# Fitting an antibody to a Mycoplasma EIIA protein

A protein surface that mixes hydrocarbon side chains with amides, charges and exposed backbone poses a chemical problem: a binder has to cover the greasy parts without stranding polar groups away from water. Here that surface belongs to the ascorbate-specific PTS system EIIA component from Mycoplasma, and the binder is an antibody Fv. All structures and binding effects are computed, and only experiments could confirm them.

Target sequence: MLFKKELIDYIDKKVDSWEQGVEIASQLLIQNGYVDNSYPKEIIKITKQNGPYYIVAPKIALLHLTPKPEWKENVISLTVFKEPIIFKNESRYHVNFCLALLAKDNSSHIDILQKFALLFNNQEFIEQLEKIKNKKDLELVLEKYDK

Starting antibody: VH: EVQLVESGGGLVQPGGSLRLSCAASGFNFQILDMNWVRQAPGKGLEWVGEIRNKRDKYTTHYAESVKGRFTISRDDSKNSLYLQMNSLKTEDTAVYYCARTAPKLFYRLLSSFGGPPWGQGTTVTVSS VL: DIVMTQTPLSLSVTPGQPASISCKSSQSLVDLMDDTYFNWVLQKPGQSPQRLIYEASNRDSGVPDRFSGSGSGTDFTLKISRVEAEDVGVYYCMQLFELLTFGQGTKLEIK

In silico complex, binder last:
Amino acid sequence: MLFKKELIDYIDKKVDSWEQGVEIASQLLIQNGYVDNSYPKEIIKITKQNGPYYIVAPKIALLHLTPKPEWKENVISLTVFKEPIIFKNESRYHVNFCLALLAKDNSSHIDILQKFALLFNNQEFIEQLEKIKNKKDLELVLEKYDK
Amino acid sequence: EVQLVESGGGLVQPGGSLRLSCAASGFNFQILDMNWVRQAPGKGLEWVGEIRNKRDKYTTHYAESVKGRFTISRDDSKNSLYLQMNSLKTEDTAVYYCARTAPKLFYRLLSSFGGPPWGQGTTVTVSS
Amino acid sequence: DIVMTQTPLSLSVTPGQPASISCKSSQSLVDLMDDTYFNWVLQKPGQSPQRLIYEASNRDSGVPDRFSGSGSGTDFTLKISRVEAEDVGVYYCMQLFELLTFGQGTKLEIK
Repeated sequence: MLFKKELIDYIDKKVDSWEQGVEIASQLLIQNGYVDNSYPKEIIKITKQNGPYYIVAPKIALLHLTPKPEWKENVISLTVFKEPIIFKNESRYHVNFCLALLAKDNSSHIDILQKFALLFNNQEFIEQLEKIKNKKDLELVLEKYDK
Repeated sequence: EVQLVESGGGLVQPGGSLRLSCAASGFNFQILDMNWVRQAPGKGLEWVGEIRNKRDKYTTHYAESVKGRFTISRDDSKNSLYLQMNSLKTEDTAVYYCARTAPKLFYRLLSSFGGPPWGQGTTVTVSS
Repeated sequence: DIVMTQTPLSLSVTPGQPASISCKSSQSLVDLMDDTYFNWVLQKPGQSPQRLIYEASNRDSGVPDRFSGSGSGTDFTLKISRVEAEDVGVYYCMQLFELLTFGQGTKLEIK
């Protein structure tokens, strides 16, 4: 099982900017005490310098940073945006499924990445995710597919 | 521990057939693409063919030099890759390696898994 | 087919000195997502090939930091800041943008 119930969310309203999208997608990690507001701020800074390096497939982003000494565990969250975050005009930069990864070091998070790849490579799962309308639907889809 | 172990090589006459196997362990075999690569004595590395993962419907592609004679298959339930070689020629003499590569879907996340180890190889000698 | 051209094909280096290997592809190896489909592979004497660098610049686990890869598009470089005896072998560049092809190999020897 990849996702904890307290680390998933669904956003029904359109974000005002891609920066706001990154801030919102980071809130699950912040609200649960894993990181502070420096996490999204640093991601936004790198994005302005290097582009949205964390877009890993159509509609899917995995926010992450180089591990820091104060980070004690590997954690992942999922924020689903009904209206996509638009990082650039081209459709490949539009993101509905925004994950945020906290990695405690450069190697121990491999299990999370493997679980992510297995789950998000399942076409039936992706099709059900695209049909959700609220957080309850997201919970039910994850209960069925996130084993 | 990540392992790839090739087997099934041997001596065969021109026109003969062999079936090579590659047993994989220690990683998620089913999410990666798999390849056969060969190395003739004293020569460089030559790609033989690929079989893509289940998400890409196990699509296969072959080097022109082996197309029509070689068939790649995989069994994800057994973590195994296979190479069926028919109508063998002397120029097919080589050490055959299996190797994993990251698929294009999620390439940025999976590219680190497409590295070492390659297998130890299995030797195919095609000689009269 | 994408052609990979390595230079030089042979390199003899005094221990402790730097080495540099160039590889050029016949077409860009960068996709629309800005991923680079280029690796460096080392085959040490009597061993199977092993990947050193993936996505042009990322070292594999266990690869010493004296190895560095750079480049984008069609031009790629592998540098060894200080060659050691264990670095001998044949270095191959490899593309996986469209199927797989290898360069001819560069044989690194110690003087």

HC and LC mark the antibody's heavy and light chains, and residues without either label belong to the target. Numbering runs sequentially along each chain.

## 1. HC positions 31 and 106

Problem: HC Ile31 rests on Leu118, while HC Phe106 sits among Val56, Ala57, Ile60, Phe116, Phe120 and Asn121. What follows from changing HC isoleucine 31 to tyrosine and HC phenylalanine 106 to valine?

Solution: The pair is predicted to impair binding severely. No reliable bound structure emerges. Valine may be too short to fill the ring's space, though the tyrosine could also contribute.

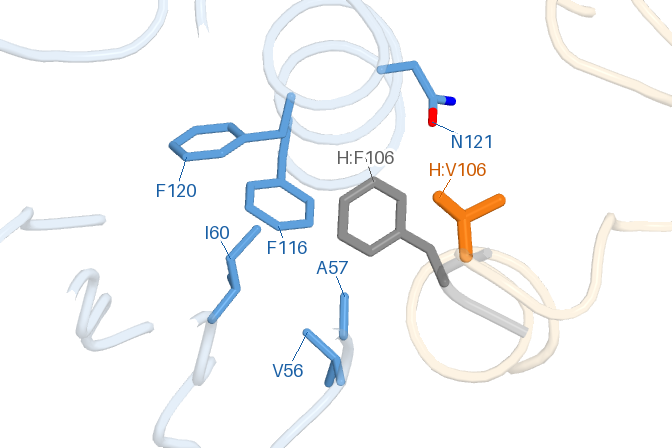
HC phenylalanine 106 (gray) to valine (orange), overlaid on the earlier pose, with target Val56, Ile60, Phe116 and Phe120 in blue. The close-ups each come from a single predicted structure, whose polar contacts are dashed; the description keeps to bonds found in a majority of the models.

## 2. HC position 55 and LC position 32

Problem: HC Arg55 lies against Asn121 and hydrogen bonds to its backbone, and the backbone of LC Leu32 bonds to Arg92. What if we change HC arginine 55 to isoleucine and LC leucine 32 to methionine?

Solution: This variant ranks worse, and its placement is uncertain. Isoleucine's side chain cannot donate a hydrogen bond, which is one plausible cost.

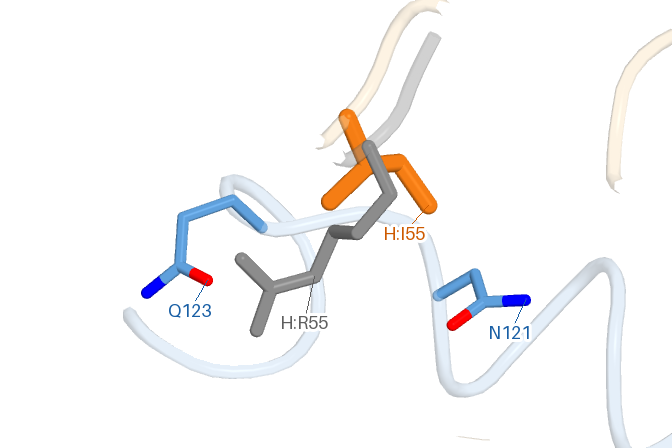
HC arginine 55 to isoleucine, overlaid on the earlier pose near Asn121 and Gln123.

## 3. HC positions 31 and 113

Problem: HC Ile31 touches Leu118, and HC Phe113 meets Ile110 and Gln114. How does changing HC isoleucine 31 to histidine and HC phenylalanine 113 to isoleucine fare?

Solution: The combination is computed to be unfavorable. Polar histidine may be a poor neighbor for Leu118, but there is no dependable structure to check.

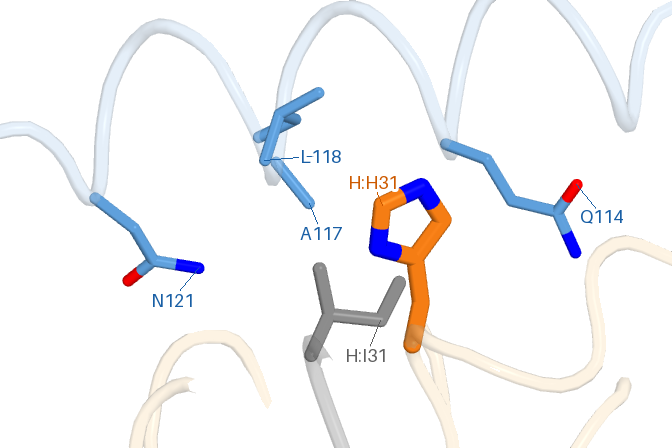
HC isoleucine 31 to histidine, with Gln114, Ala117, Leu118 and Asn121.

## 4. HC positions 30 and 106

Problem: HC Gln30 leans on Leu118, and HC Phe106 occupies the hydrophobic patch around Phe116. What about HC glutamine 30 to leucine with HC phenylalanine 106 to serine?

Solution: The predicted loss is large. The binding geometry is unresolved, but small, polar serine would probably leave that patch poorly covered.

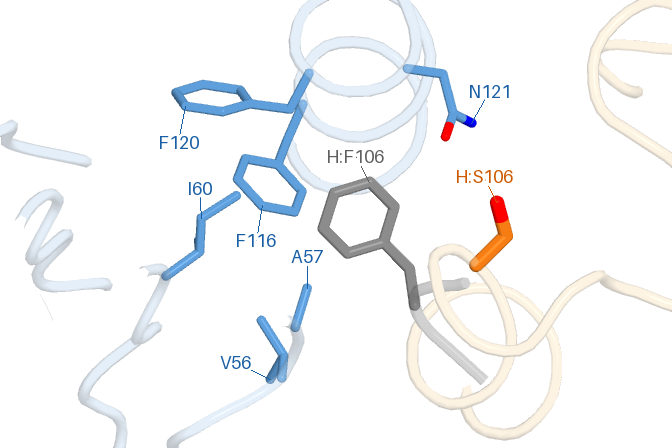
HC phenylalanine 106 to serine, overlaid on the earlier pose among Val56, Ile60, Phe116 and Phe120.

## 5. HC position 28

Problem: HC Asn28, in the CDR-H1 loop, touches Gln114 and hydrogen bonds to it. What does changing HC asparagine 28 to tyrosine do?

Solution: It is predicted to improve binding, and the variant becomes the current lead. Tyrosine lies against Gln114, Lys115 and Leu118 and hydrogen bonds to Asp111. The likely advantage is reach: the ring covers more of the helix while delivering a hydroxyl to the acid.

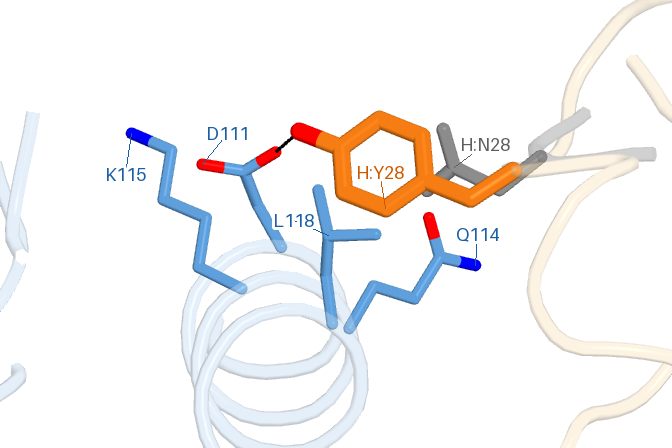
HC asparagine 28 to tyrosine, with Asp111, Gln114, Lys115 and Leu118.

## 6. HC positions 55 and 108

Problem: HC Arg55 now bonds to Gln123 as well as the Asn121 backbone, and HC Arg108 bonds to the backbone of Tyr53 and Ile55. What comes of HC arginine 55 to tyrosine plus HC arginine 108 to isoleucine?

Solution: Together they are predicted to be very damaging, with no trustworthy pose. Arginine is well suited to reaching backbone carbonyls, so the pair may remove polar anchors from separate parts of the site.

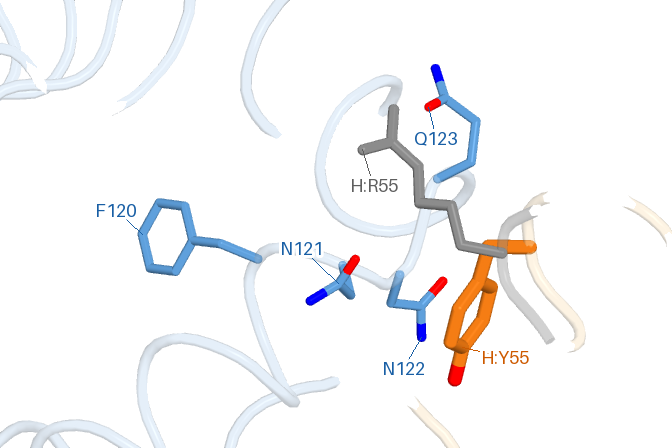
HC arginine 55 to tyrosine, overlaid on the earlier pose beside Phe120, Asn121, Asn122 and Gln123.

## 7. HC position 106 and LC position 32

Problem: HC Phe106 covers its hydrophobic patch, and LC Leu32 holds Arg92 through a backbone bond. How do HC phenylalanine 106 to valine and LC leucine 32 to isoleucine perform together?

Solution: The variant ranks far worse than the current lead and cannot be placed reliably. Shrinking HC Phe106 has now accompanied steep losses with different partner changes, suggesting it is the common cause.

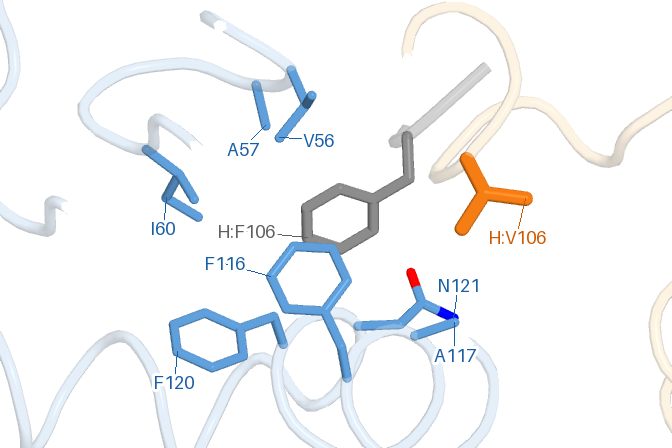
HC phenylalanine 106 to valine, with Val56, Ile60, Phe116, Ala117 and Phe120.

## 8. HC positions 31 and 113

Problem: In the current lead, HC Ile31 contacts Ala117 and Leu118, while HC Phe113 contacts Ile110 and Gln114. What happens with HC isoleucine 31 to leucine and HC phenylalanine 113 to isoleucine?

Solution: This is a predicted gain, and both changes carry forward. HC Leu31 adds Gln114 to its neighbors, and HC Ile113 keeps the ring's partners. Aliphatic side chains seem to suit this helix. That casts suspicion on the histidine in variant 3, although that variant also lacks HC Tyr28.

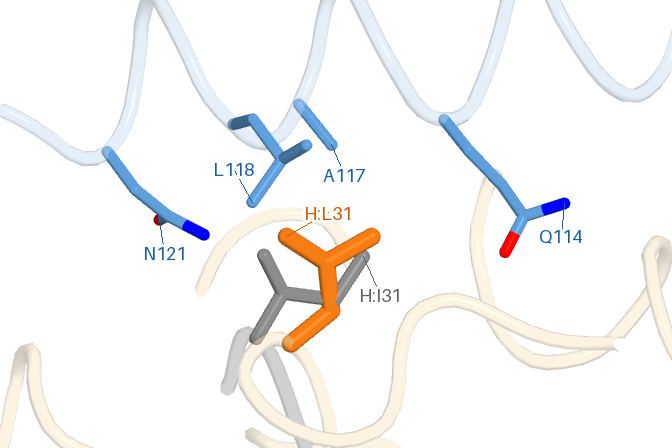
HC isoleucine 31 to leucine, with Gln114, Ala117, Leu118 and Asn121.

## 9. HC positions 55 and 113

Problem: HC Arg55 bonds to the Asn121 backbone and touches Gln123, while HC Ile113 meets Ile110 and Gln114. What is the effect of HC arginine 55 to histidine with HC isoleucine 113 to asparagine?

Solution: It is computed to be strongly unfavorable, leaving the pose in doubt. Histidine lacks arginine's reach, and asparagine is a polar partner for Ile110, so either could be responsible.

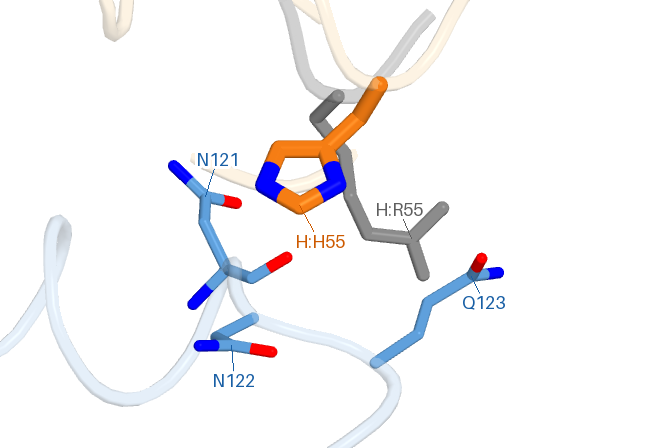
HC arginine 55 to histidine, overlaid on the earlier pose near Asn121, Asn122 and Gln123.

## 10. HC position 31 and LC position 32

Problem: HC Leu31 touches Gln114, Ala117 and Leu118, and the LC Leu32 backbone bonds to Arg92. Where do HC leucine 31 to isoleucine and LC leucine 32 to glutamate leave the design?

Solution: It ranks better and becomes the current lead. Both positions keep their contacts, and LC Met33 regains a contact with Ala57 that variant 8 lost. Attraction between glutamate and Arg92 may help, but no salt bridge is seen, and neither change is tested alone.

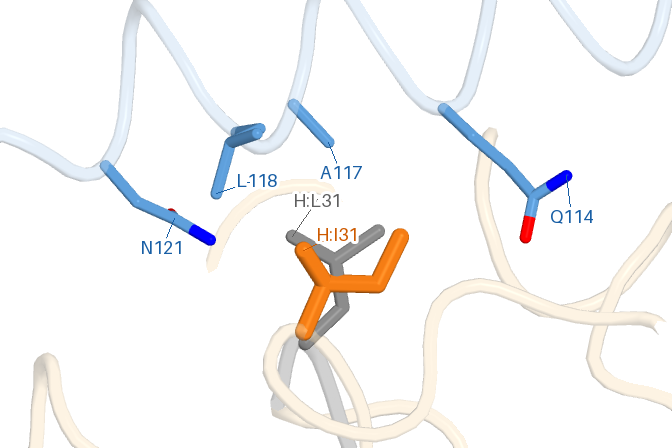
HC leucine 31 to isoleucine, with Gln114, Ala117, Leu118 and Asn121.

## 11. HC position 109

Problem: HC Leu109, in CDR-H3, nestles against Leu62, Leu113 and Phe116. How does the design respond to changing HC leucine 109 to serine?

Solution: This change alone is predicted to impair binding sharply. No convincing complex forms in the model, probably because a short hydroxyl side chain cannot replace leucine among these nonpolar neighbors.

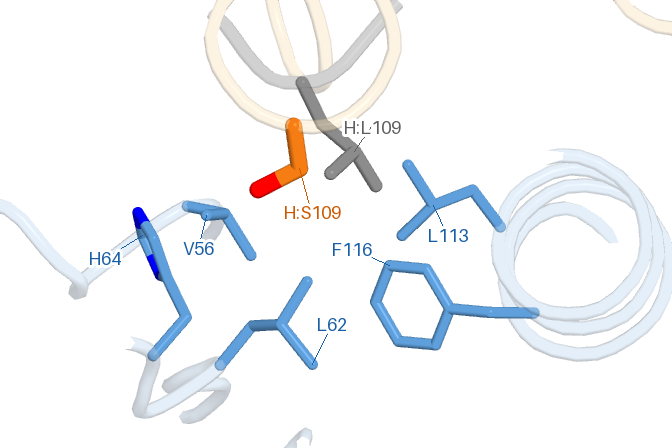
HC leucine 109 to serine, with Val56, Leu62, His64, Leu113 and Phe116.

## 12. HC positions 53 and 109

Problem: HC Asn53 only grazes Asn121, while HC Leu109 contacts Leu62, Leu113 and Phe116. What results from HC asparagine 53 to glutamine and HC leucine 109 to aspartate?

Solution: A large predicted loss follows. HC Gln53 has no stable contact, and HC Asp109 abandons leucine's partners to hydrogen bond with the target's His109. The bonds from HC Arg108 to Ile55 and LC Glu32 to Arg92 disappear, as does LC Met33's contact with Ala57. A new polar bond apparently cannot repay that disruption.

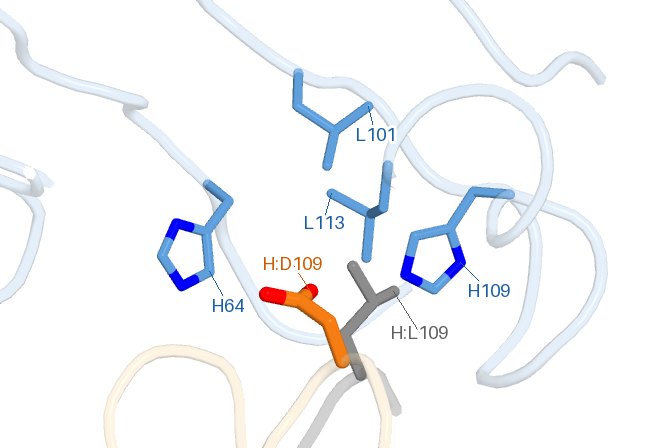
HC leucine 109 to aspartate near target His64, Leu101, His109 and Leu113, with the earlier binder overlaid on the new pose.

## 13. HC position 27

Problem: HC Phe27 makes only glancing contact with Gln114. What happens on changing HC phenylalanine 27 to asparagine?

Solution: The change is predicted to be damaging. Asparagine just brushes Leu118 and HC Ile31 picks up Asn121, but HC Tyr28 loses its hydrogen bonds to Asp111 and Gln114 and its contact with Lys115. The phenylalanine may therefore shape the loop that presents its neighbor.

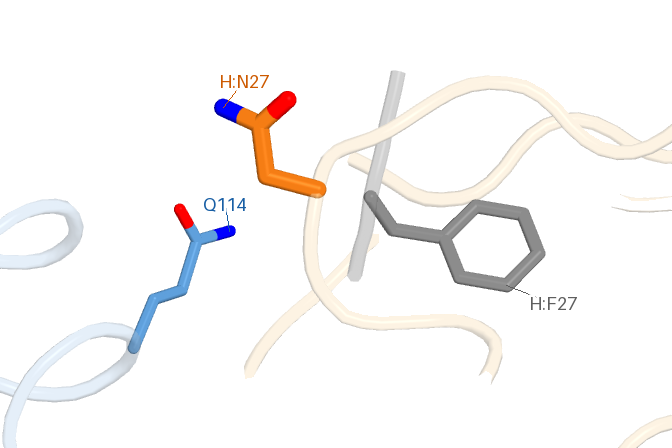
HC phenylalanine 27 to asparagine near Gln114, with the earlier binder overlaid on the new pose.

## 14. HC position 102 and LC position 96

Problem: Neither HC Ala102 nor LC Leu96 consistently touches the target. What do HC alanine 102 to proline and LC leucine 96 to methionine bring?

Solution: They are predicted to be tolerated, ranking about level with the current lead, which stays in place. Neither new residue engages the target, and LC Met33 loses its Ala57 contact at little apparent cost.

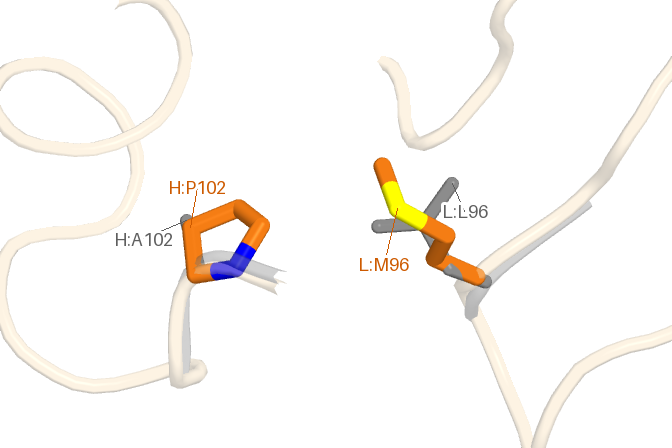
HC alanine 102 to proline and LC leucine 96 to methionine, with no target residue near enough to draw.

## 15. HC position 103 and LC position 33

Problem: HC Pro103 has no lasting target contact, whereas LC Met33 lies against Ile55, Ala57 and Arg92. How does HC proline 103 to serine with LC methionine 33 to phenylalanine compare?

Solution: The pair ranks worse. LC Phe33 keeps Ile55 and Arg92 but misses Ala57, and HC Ser103 stays off the target. Since variant 14 tolerates losing Ala57, a looser CDR-H3 or an awkward ring fit may matter more.

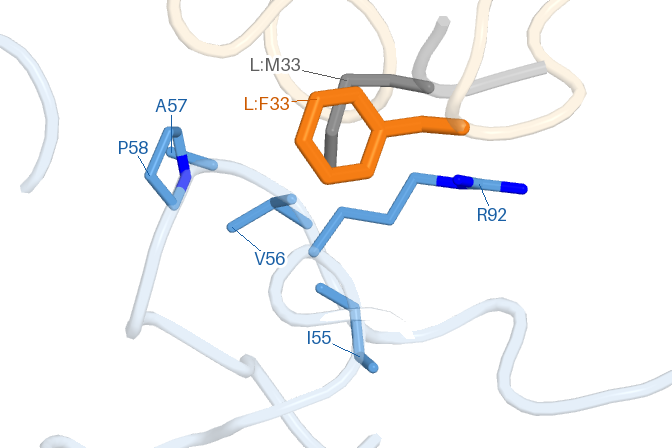
LC methionine 33 to phenylalanine, with Ile55, Val56, Ala57, Pro58 and Arg92.

## 16. HC positions 32 and 105

Problem: HC Leu32 makes no persistent target contact, and HC Leu105 skims Ala57 and Asn121. What about HC leucine 32 to phenylalanine together with HC leucine 105 to threonine?

Solution: The combination is predicted to be advantageous, and both changes join the current lead. HC Phe32 only brushes Gln114, and HC Thr105 only brushes Asn121. These contacts do not explain the gain.

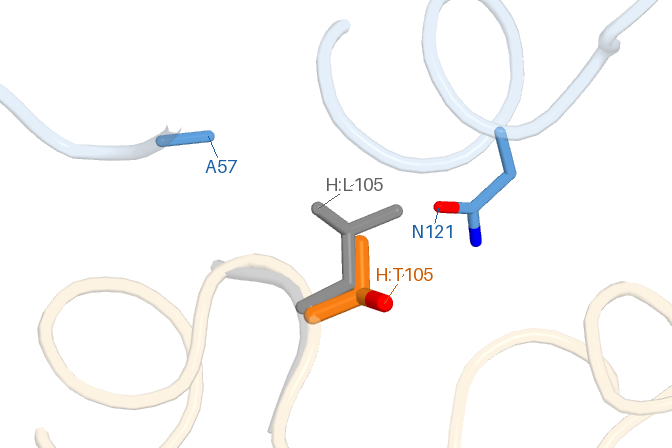
HC leucine 105 to threonine, with Ala57 and Asn121.

## 17. HC position 109

Problem: HC Leu109 sits against Leu62, Leu113 and Phe116. What does changing HC leucine 109 to phenylalanine do?

Solution: It is computed to be unfavorable and is not kept. The ring retains Leu62 and Leu113 but trades Phe116 for Val56, while HC Phe106 gains contact with Asn121. Shape seems to matter here as well as hydrophobicity.

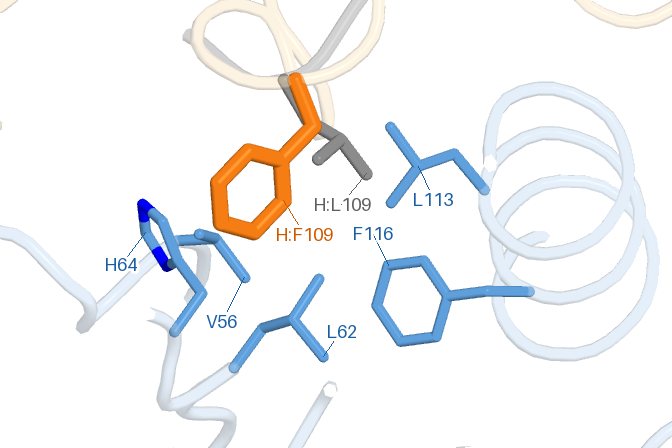
HC leucine 109 to phenylalanine, with Val56, Leu62, His64, Leu113 and Phe116.

## What this target wants

Variant 16 is the best design overall, with predicted binding far better than the start. It differs by HC Tyr28, HC Phe32, HC Thr105, HC Ile113 and LC Glu32.

Final antibody: VH: EVQLVESGGGLVQPGGSLRLSCAASGFYFQIFDMNWVRQAPGKGLEWVGEIRNKRDKYTTHYAESVKGRFTISRDDSKNSLYLQMNSLKTEDTAVYYCARTAPKTFYRLLSSIGGPPWGQGTTVTVSS VL: DIVMTQTPLSLSVTPGQPASISCKSSQSLVDEMDDTYFNWVLQKPGQSPQRLIYEASNRDSGVPDRFSGSGSGTDFTLKISRVEAEDVGVYYCMQLFELLTFGQGTKLEIK

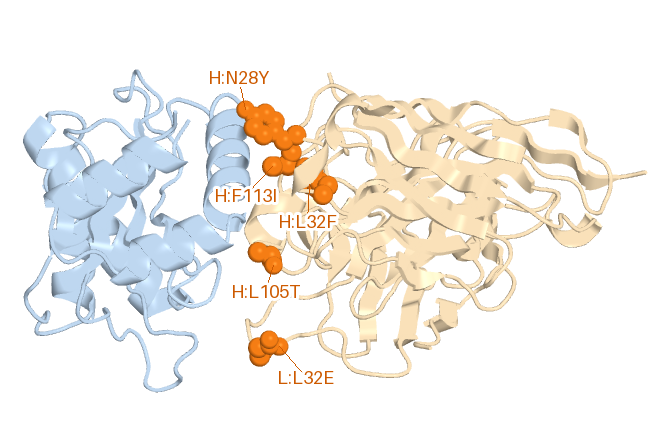
The final complex, with the target pale blue, the binder pale orange and side chains that differ from the start as orange spheres.

The predictions favor a hydrophobic center supplied by CDR-H3: an aromatic ring at HC 106 against Val56, Ile60, Phe116 and Phe120, and a leucine at HC 109 against Leu62, Leu113 and Phe116. Along the target helix, they favor aliphatic side chains at HC 31 and HC 113 and a tyrosine at HC 28 that reaches Asp111. That tyrosine is the only predicted gain traced to a single change.

Around this center, the preferred design keeps HC Arg108 bonded to the backbone of Tyr53 and Ile55, HC Arg55 against Asn121, and LC Glu32 and LC Met33 beside Arg92. The evidence for these comes from paired changes and is less direct.

The predictions argue against shrinking HC Phe106, making HC 109 polar or aromatic, and replacing the interface arginines. They also favor keeping HC Phe27, which hardly meets the target but appears to position a neighbor that does.